The target is a HIRAN protein from Prolixibacteraceae.

Target sequence: MNRFDFIKRIFLSGAAALVAKHAGAGVPERTTEIYLNSPYIAGFKYYNGSELEKHLKKNDELTLQRQPENPHDYFAVEVFRKNQKLGYLPRTDNKIVARMMDQGVKVKARIRSIDPEAQPFKRVKIRVYSEIKTGKM

Starting nanobody, numbered sequentially along the chain: EVQLVESGGGLVQAGGSLGLSCSASGLTSSIISMGWYRQAPGKQREFVARILGDGSTGYADTVKGRFTISRDNAKNTVYLQMNSLKPEDTAVYYCSSYVITGERYWGQGTLVTVSS

Backbone model:
């Protein structure tokens, strides 16, 4: 049975859309989270942290932005909640992430925990991860 | 559809000044930063300047003190004032916008030529 006869038969039987969609469409896109690290946000007290702290919660999505022009750290990666800067990935944990982002890899972050009683450099812990689409191997 | 439209490029003598502008339209996500990059012939595109949503700015070392980035939120427009221009500033200048989804958008570019 060639591919054309198979598609035609399935179209008539009510399973055609599923099999044809399975070959190219109708399969839900799924992602797998690849864990990278879980640093604390560096520089939290010097940016919008004190005003925004009341609004931060576990699992808040964060956006990372590369800052290769940073005069003190070529591997600098900035951390944002919405459009407000919270600080940086720490220098001790940013090089691999920065290199991945420079190569076009989408790297994401979210808040893992918040301890309002901790010093600012240990107040907000985040999870840094990448996503890959598992249905497109 | 996201569109970034640059204007203000042209020919200027060394030591002169030139102002660029960039208008953004069609953005559906909140903007993290807008900025300028440039590409000289035979070179890689390089960062020039950026401005964040809170108004804070960043500059490449090669342009600090000579270039000033600013924005007009009411017009959704970013500007680059370029003073004390040098021949090595000759490049195509690209406007860029980076949004909360992690996507970066580019304009088509405007040519700046600095003659000696």
């Amino acid at each position: 049975m060639n591919r054309f006869d198979f598609i035609k038969r399935i179209f008539l039987s009510g399973a055609a859309a599923l099999v044809a969609k399975h070959a190219g469409a109708g399969v839900p896109e799924r992602t797998t989270e690849i864990y990278l690290n879980s640093p604390y946000i560096a520089g939290f007290k010097y940016y919008n942290g004190s005003e925004l702290e009341k609004h931060l919660k576990k699992n808040d999505e964060l956006t990372l932005q590369r800052q290769p022009e940073n005069p003190h750290d070529y591997f600098a990666v900035e951390v944002f909640r919405k459009n407000q800067k919270l600080g940086y990935l720490p220098r001790t944990d940013n090089k691999i992430v920065a290199r991945m982002m420079d190569q076009g890899v989408k790297v994401k972050a979210r808040i893992r925990s918040i301890d309002p009683e901790a010093q600012p450099f240990k107040r907000v812990k985040i999870r840094v991860y990448s996503e890959i689409k598992t249905g497109k191997m | 559809e996201v569109q970034l439209v640059e204007s203000g490029g042209g020919l200027v003598q060394a030591g002169g000044s030139l102002g660029l502008s960039c208008s953004a339209s069609g953005l559906t996500s909140s903007i993290i930063s807008m900025g300028w990059y440039r590409q000289a012939p035979g070179k890689q595109r390089e960062f020039v300047a950026r401005i964040l949503g809170d108004g804070s700015t960043g500059y490449a070392d090669t342009v600090k003190g000579r270039f000033t980035i600013s924005r007009d939120n009411a017009k959704n427009t970013v500007y680059l004032q370029m003073n004390s221009l040098k021949p090595e500033d000759t490049a195509v200048y690209y406007c860029s916008s980076y949004v909360i989804t992690g996507e970066r958008y580019w304009g088509q570019g405007t040519l700046v030529t600095v003659s000696s």

All structures and outcomes here are model predictions, and none has been tested by experiment.

The first mutant, Leu52Lys + Tyr98Arg, is predicted to bind much more weakly than the starting design, the initial incumbent. In that design, CDR2's Leu52 packs against target Phe80, while CDR3's Tyr98 rests on target Leu64 and Gln65 and hydrogen-bonds to the Leu64 backbone. The mutant has no reliable pose, perhaps because flexible, charged side chains replace those packing surfaces poorly.

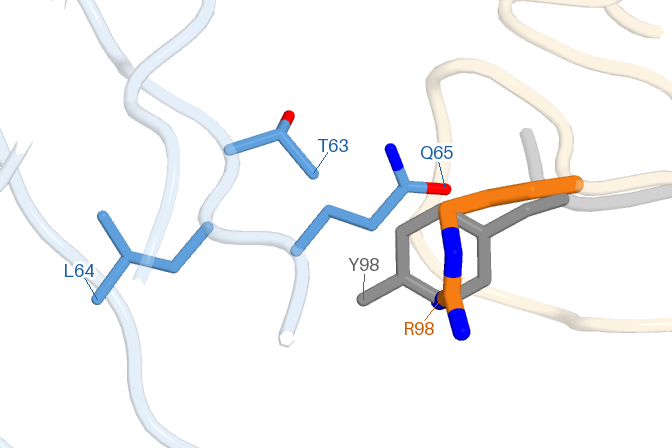
Tyr98Arg overlaid on the incumbent's pose near target Thr63, Leu64 and Gln65, with the old side chain gray, the new one orange and the target's residues blue. Dashes in these pictures mark polar contacts in a single prediction; the text goes by what most predictions agree on, which may be fewer bonds.

Thr28Ile + Ile100Gln ranks far worse, and its placement is uncertain. Thr28 in CDR1 has no stable contact to lose. Ile100 in CDR3, however, lies against target Lys82 and Asn83 and makes a backbone hydrogen bond to Thr63, so its replacement is the likelier cause.

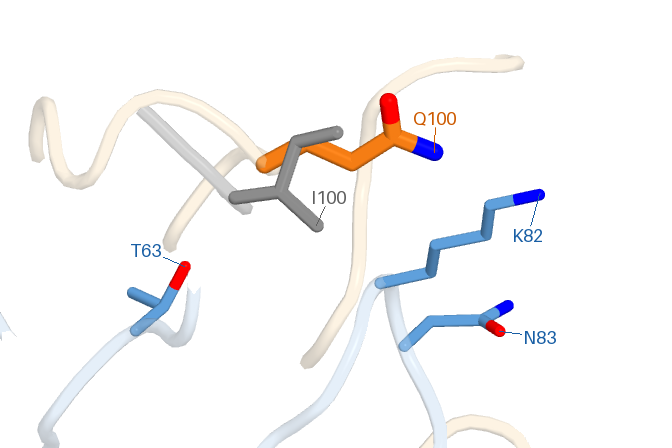
Ile100Gln overlaid near target Thr63, Lys82 and Asn83.

Ser33Asn + Ile100Gln is a much poorer predicted binder, again without a dependable pose. Ser33 in CDR1 hydrogen-bonds to target Gln65, which asparagine could also do. Suspicion falls on the recurring Gln100, whose polar amide may pack less well than isoleucine.

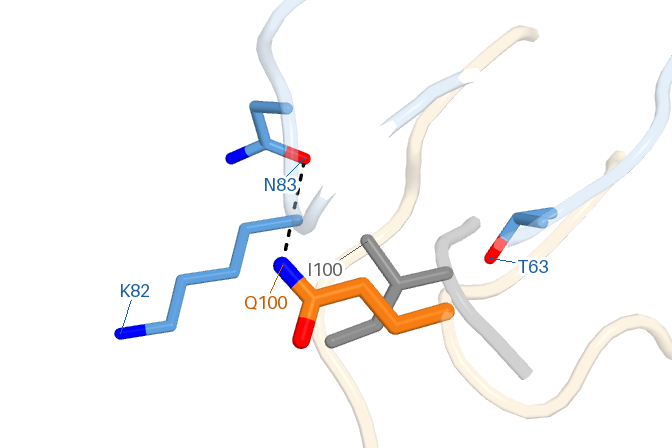
Ile100Gln beside target Thr63, Lys82 and Asn83.

Ile32Phe + Tyr98Lys is predicted to weaken binding greatly. The incumbent's Ile32, in CDR1, sits against target Thr63 and Phe80. Phenylalanine may be too bulky there, and lysine removes the ring at binder position 98, but with no settled pose the two effects cannot be separated.

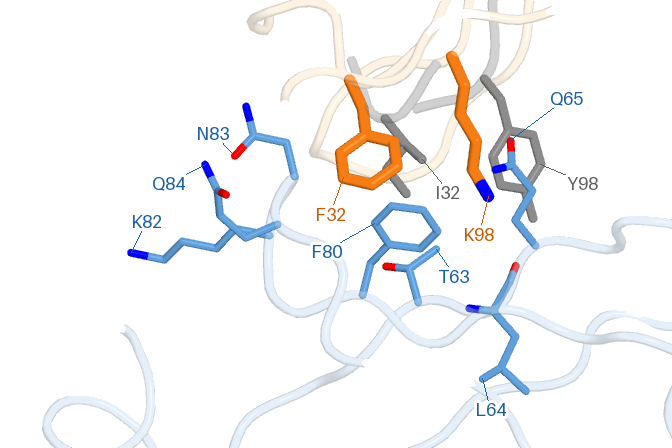
Ile32Phe + Tyr98Lys overlaid near target Thr63, Leu64, Gln65 and Phe80.

Ile31Lys + Ile32Asn + Tyr98Asp ranks far below the incumbent and cannot be placed with confidence. Ile31 in CDR1 only grazes target Asn83. The other mutations turn two packing residues into short polar ones, which probably cover the target's strand surface less well and cost more to bury.

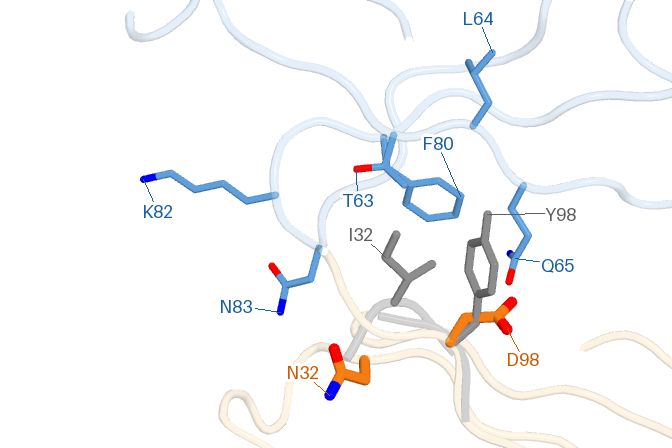
Tyr98Asp and Ile32Asn overlaid near target Thr63, Leu64, Gln65 and Phe80.

Ile31Gln + Ile100Val + Gly102Ala is predicted to be strongly deleterious, and no clear binding mode emerges. Valine shortens the side chain lying on target Lys82 and Asn83. Gly102 only brushes target Thr63 and Lys106, although alanine could restrict the shape of CDR3. Any of the three mutations may contribute.

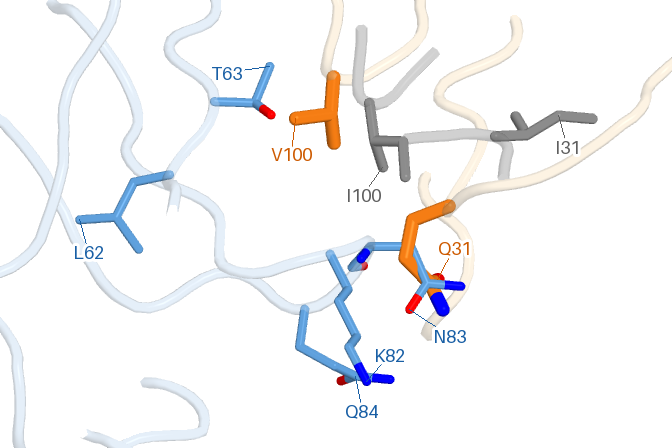
Ile100Val and Ile31Gln overlaid near target Thr63, Lys82 and Asn83.

With Ser33Ala + Tyr98Pro, the nanobody is predicted to bind far more weakly. Alanine lacks the hydroxyl that bonds to target Gln65, while proline removes the aromatic ring and constrains the backbone. Both residues face Gln65 in the incumbent, which may explain why the mutant finds no convincing pose.

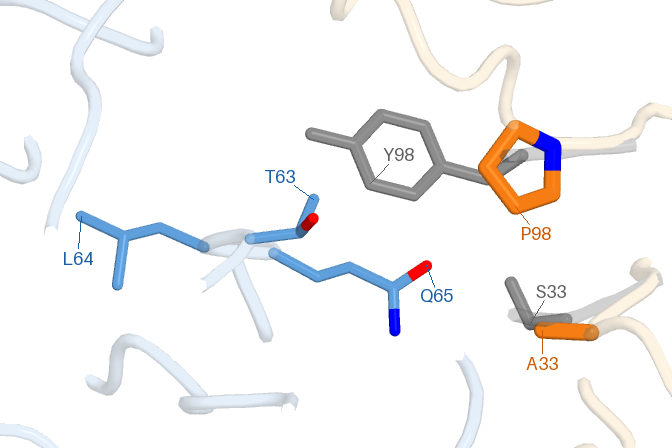
Tyr98Pro + Ser33Ala overlaid near target Thr63, Leu64 and Gln65.

Ser30Gly + Gly58Asn + Thr101Ser is predicted to bind much more tightly and becomes the incumbent. None of the replaced residues, in CDR1, CDR2 and CDR3 respectively, has a stable target contact. Now Ser101 makes a backbone hydrogen bond to target Lys106, Asn58 grazes target Gln67, and Gly30 stays out of contact. Elsewhere, binder Arg104 gains a hydrogen bond to target Gln65, and binder Arg50 loses its salt bridge to target Glu69. The loops may settle more favorably, but no single mutation can be credited.

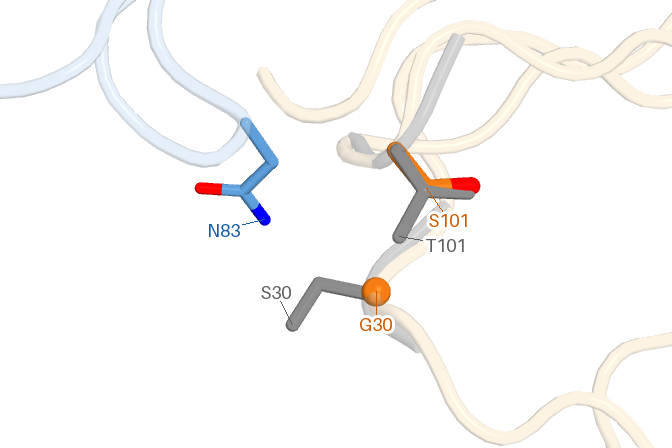
Thr101Ser and Ser30Gly, with target Asn83 drawn.

Ile32Gln + Tyr98Met ranks far worse than this new incumbent and has no trustworthy pose. Glutamine brings a polar group to the contact with target Thr63 and Phe80. Methionine keeps binder position 98 hydrophobic, but may be a poor substitute for a flat ring against target Leu64 and Gln65.

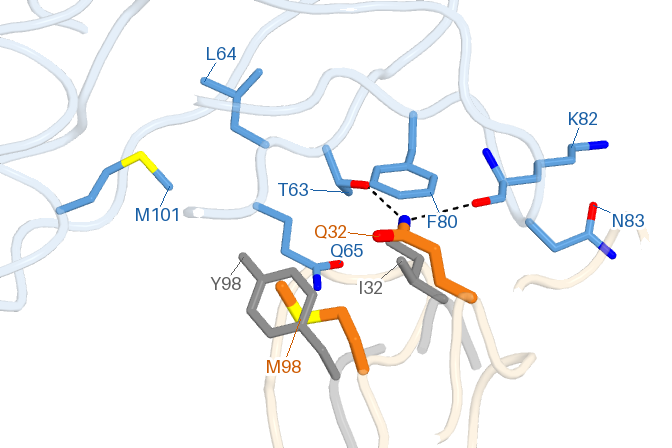
Ile32Gln + Tyr98Met beside target Thr63, Leu64, Gln65 and Phe80.

Ser33Arg + Arg104Val is predicted to weaken binding sharply. Ser33 and CDR3's Arg104 both hydrogen-bond to target Gln65. Valine's side chain cannot do so, and arginine may be too long for the space serine occupies, though the pose is too uncertain to confirm this.

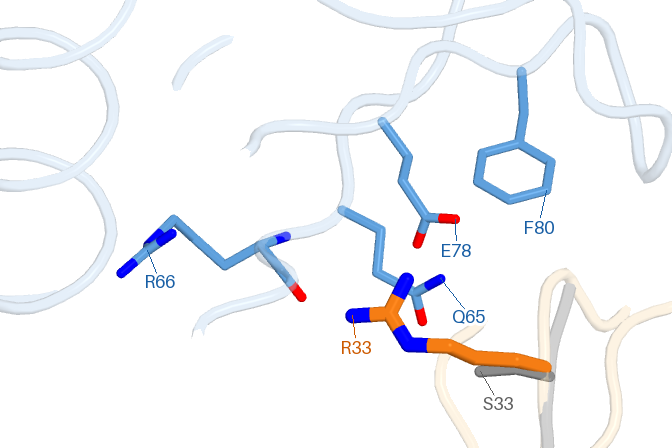
Ser33Arg overlaid near target Gln65, Arg66, Glu78 and Phe80.

Asp54Val + Glu103Gly is a far poorer predicted binder. In CDR2, Asp54's light contacts with target Asn48 and Gln84 give way to equally light ones between Val54 and target Asn83 and Gln84. In CDR3, Glu103's salt bridge to target Lys106 disappears, and glycine makes no lasting contact. The lost charge pair or a looser loop could be responsible.

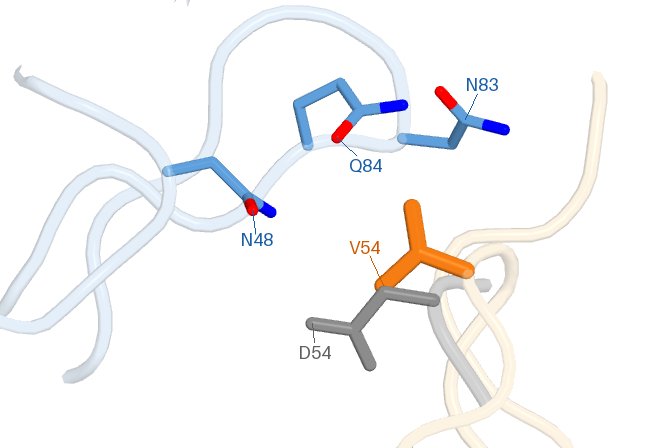
Asp54Val beside target Asn48, Asn83 and Gln84.

Ile32Leu + Asp54Asn + Tyr98Arg ranks much worse, with no well-defined pose. Leucine changes the branching against target Thr63 and Phe80, and asparagine neutralizes a peripheral charge. Arginine again displaces the ring on target Leu64 and Gln65, making it the leading suspect.

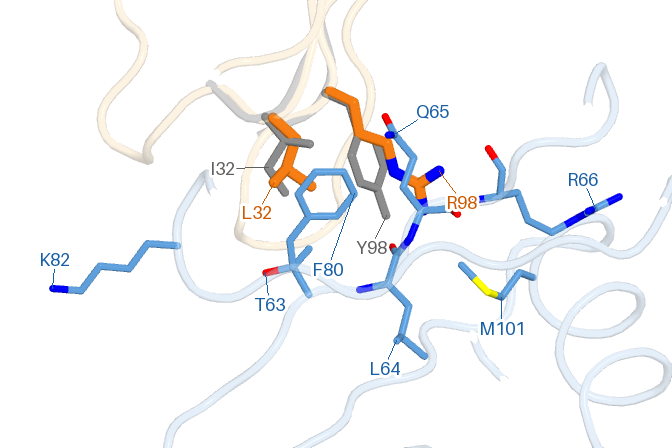
Ile32Leu and Tyr98Arg overlaid near target Thr63, Leu64, Gln65 and Phe80.

Ile31Val + Arg50Leu is predicted to be highly deleterious and leaves the pose unresolved. Ile31 has little contact to lose, whereas Arg50 in CDR2 packs against target Gln67 and forms a salt bridge with Glu78. Leucine would remove any repulsion from nearby target Lys85, but losing the salt bridge probably matters more.

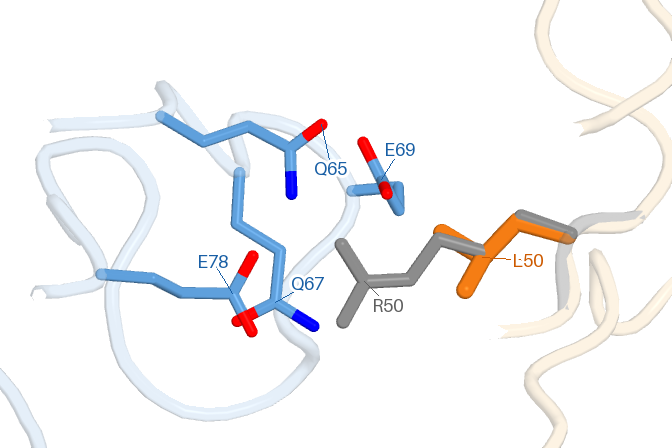
Arg50Leu overlaid near target Gln65, Gln67, Glu69 and Glu78.

Tyr98Phe + Arg104Tyr is predicted to strengthen binding and takes over as the incumbent. Phe98 gives up the hydrogen bond to the target's Leu64 backbone and packs against Thr63 and Gln65, suggesting that the ring matters more than the hydroxyl. Tyr104 preserves arginine's hydrogen bond to target Gln65. Binder Arg50 also gains a bond to Gln65, while binder Ser33 loses its own. Either mutation could supply the improvement.

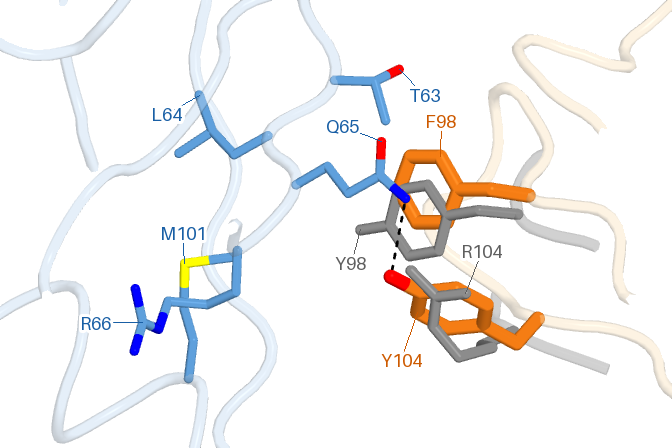
Tyr98Phe + Arg104Tyr beside target Thr63, Leu64, Gln65 and Arg66.

Ile31Leu + Arg50Tyr + Ile100Gln is predicted to bind much more weakly, and its position on the target is unclear. Beyond the modest change at peripheral Ile31, it removes the arginine linking target Gln65 and Glu78, and tyrosine cannot replace that charge. Gln100 also displaces the isoleucine lying on target Lys82.

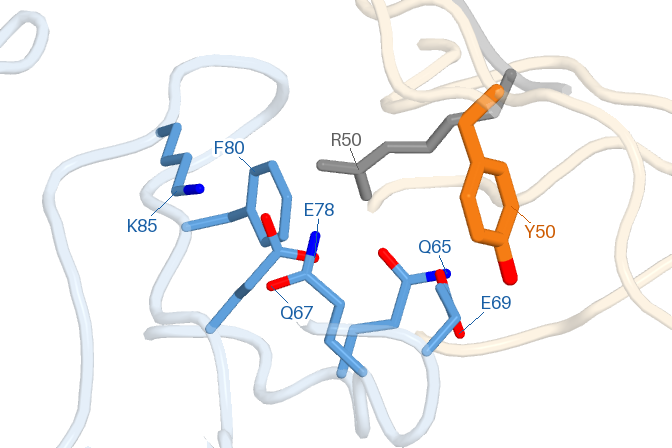
Arg50Tyr overlaid near target Gln65, Glu78 and Lys85.

Ser33Asn + Gly53Ser is a better predicted binder and is carried forward. Ser33 now only skims target Gln65, and the longer asparagine restores the hydrogen bond. In CDR2, Gly53 has no stable contact, whereas Ser53 packs against target Asn83 and hydrogen-bonds to its backbone. Binder Ile32 gains packing on Asn83 too. The mutations' shares are unknown, but Asn33 is tolerated here, adding to the suspicion of Gln100 in their earlier pairing.

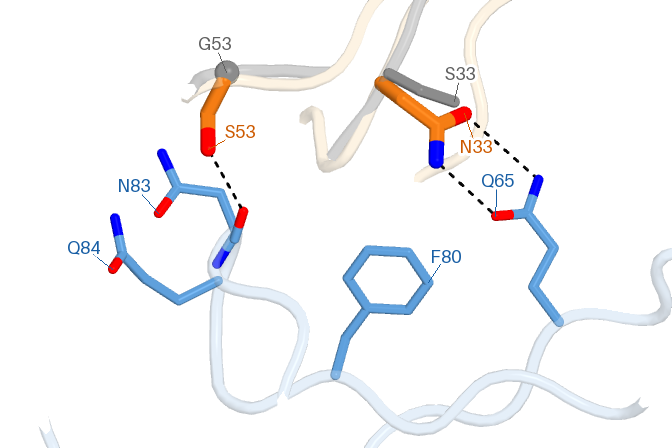
Gly53Ser + Ser33Asn beside target Gln65, Phe80, Asn83 and Gln84.

Asn58Leu + Glu103Pro ranks far worse and yields no reliable pose. In the incumbent, Asn58 and Glu103 only brush target Gln67 and Lys106 respectively, so lost contacts do not explain the result. Proline may distort CDR3.

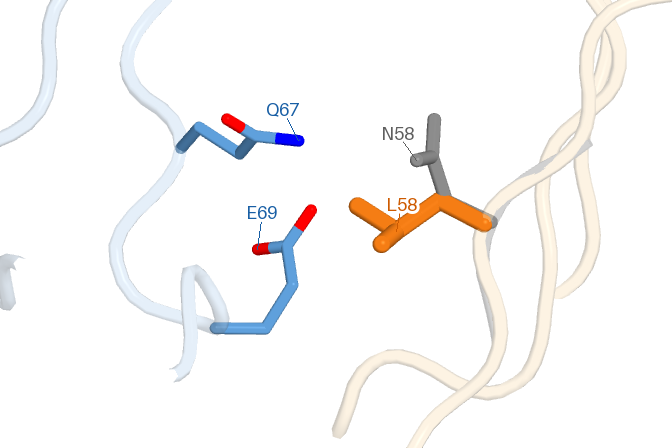
Asn58Leu overlaid near target Gln67 and Glu69.

The best design overall carries Ser30Gly + Ser33Asn + Gly53Ser + Gly58Asn + Tyr98Phe + Thr101Ser + Arg104Tyr. It ranks far better than the starting nanobody, and its interface is predicted with confidence.

Final sequence: EVQLVESGGGLVQAGGSLGLSCSASGLTSGIINMGWYRQAPGKQREFVARILSDGSTNYADTVKGRFTISRDNAKNTVYLQMNSLKPEDTAVYYCSSFVISGEYYWGQGTLVTVSS

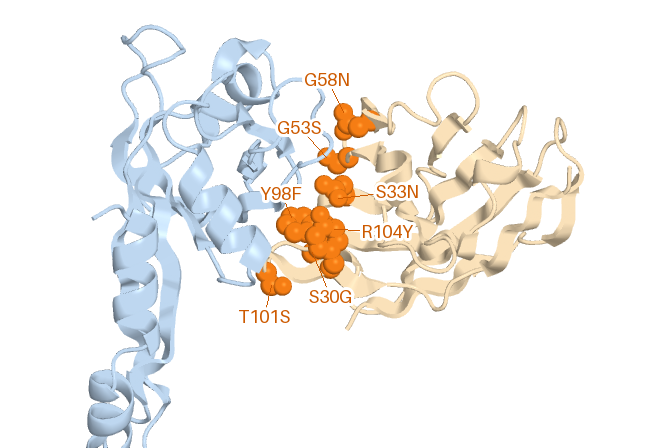
The whole final complex, with the target pale blue, the binder pale orange and the side chains that differ from the start as orange spheres.

The predictions favor a binder that combines snug packing on the target's strands with hydrogen bonds to its Gln65. Binder Asn33, Arg50 and Tyr104 supply those bonds, and Arg50 adds a positive charge opposite target Glu78. Binder position 98 appears to need an aromatic ring over target Thr63 and Gln65. Hydrophobic side chains do the remaining packing: Ile32 on target Thr63, Phe80 and Asn83, Leu52 on Phe80 and Lys85, framework Phe47 on Glu69, and Ile100 on Lys82, with its backbone bonded to Thr63. A small polar residue at binder position 53 can reach the target's Asn83 backbone.

The predictions disfavor mutants that lose the ring at binder position 98, replace Ile32 or Ile100 even conservatively, put a charge at 52, remove the charge at 50, or place glycine or proline at 103. Because every mutant combines several mutations, these preferences are inferred from patterns rather than isolated effects.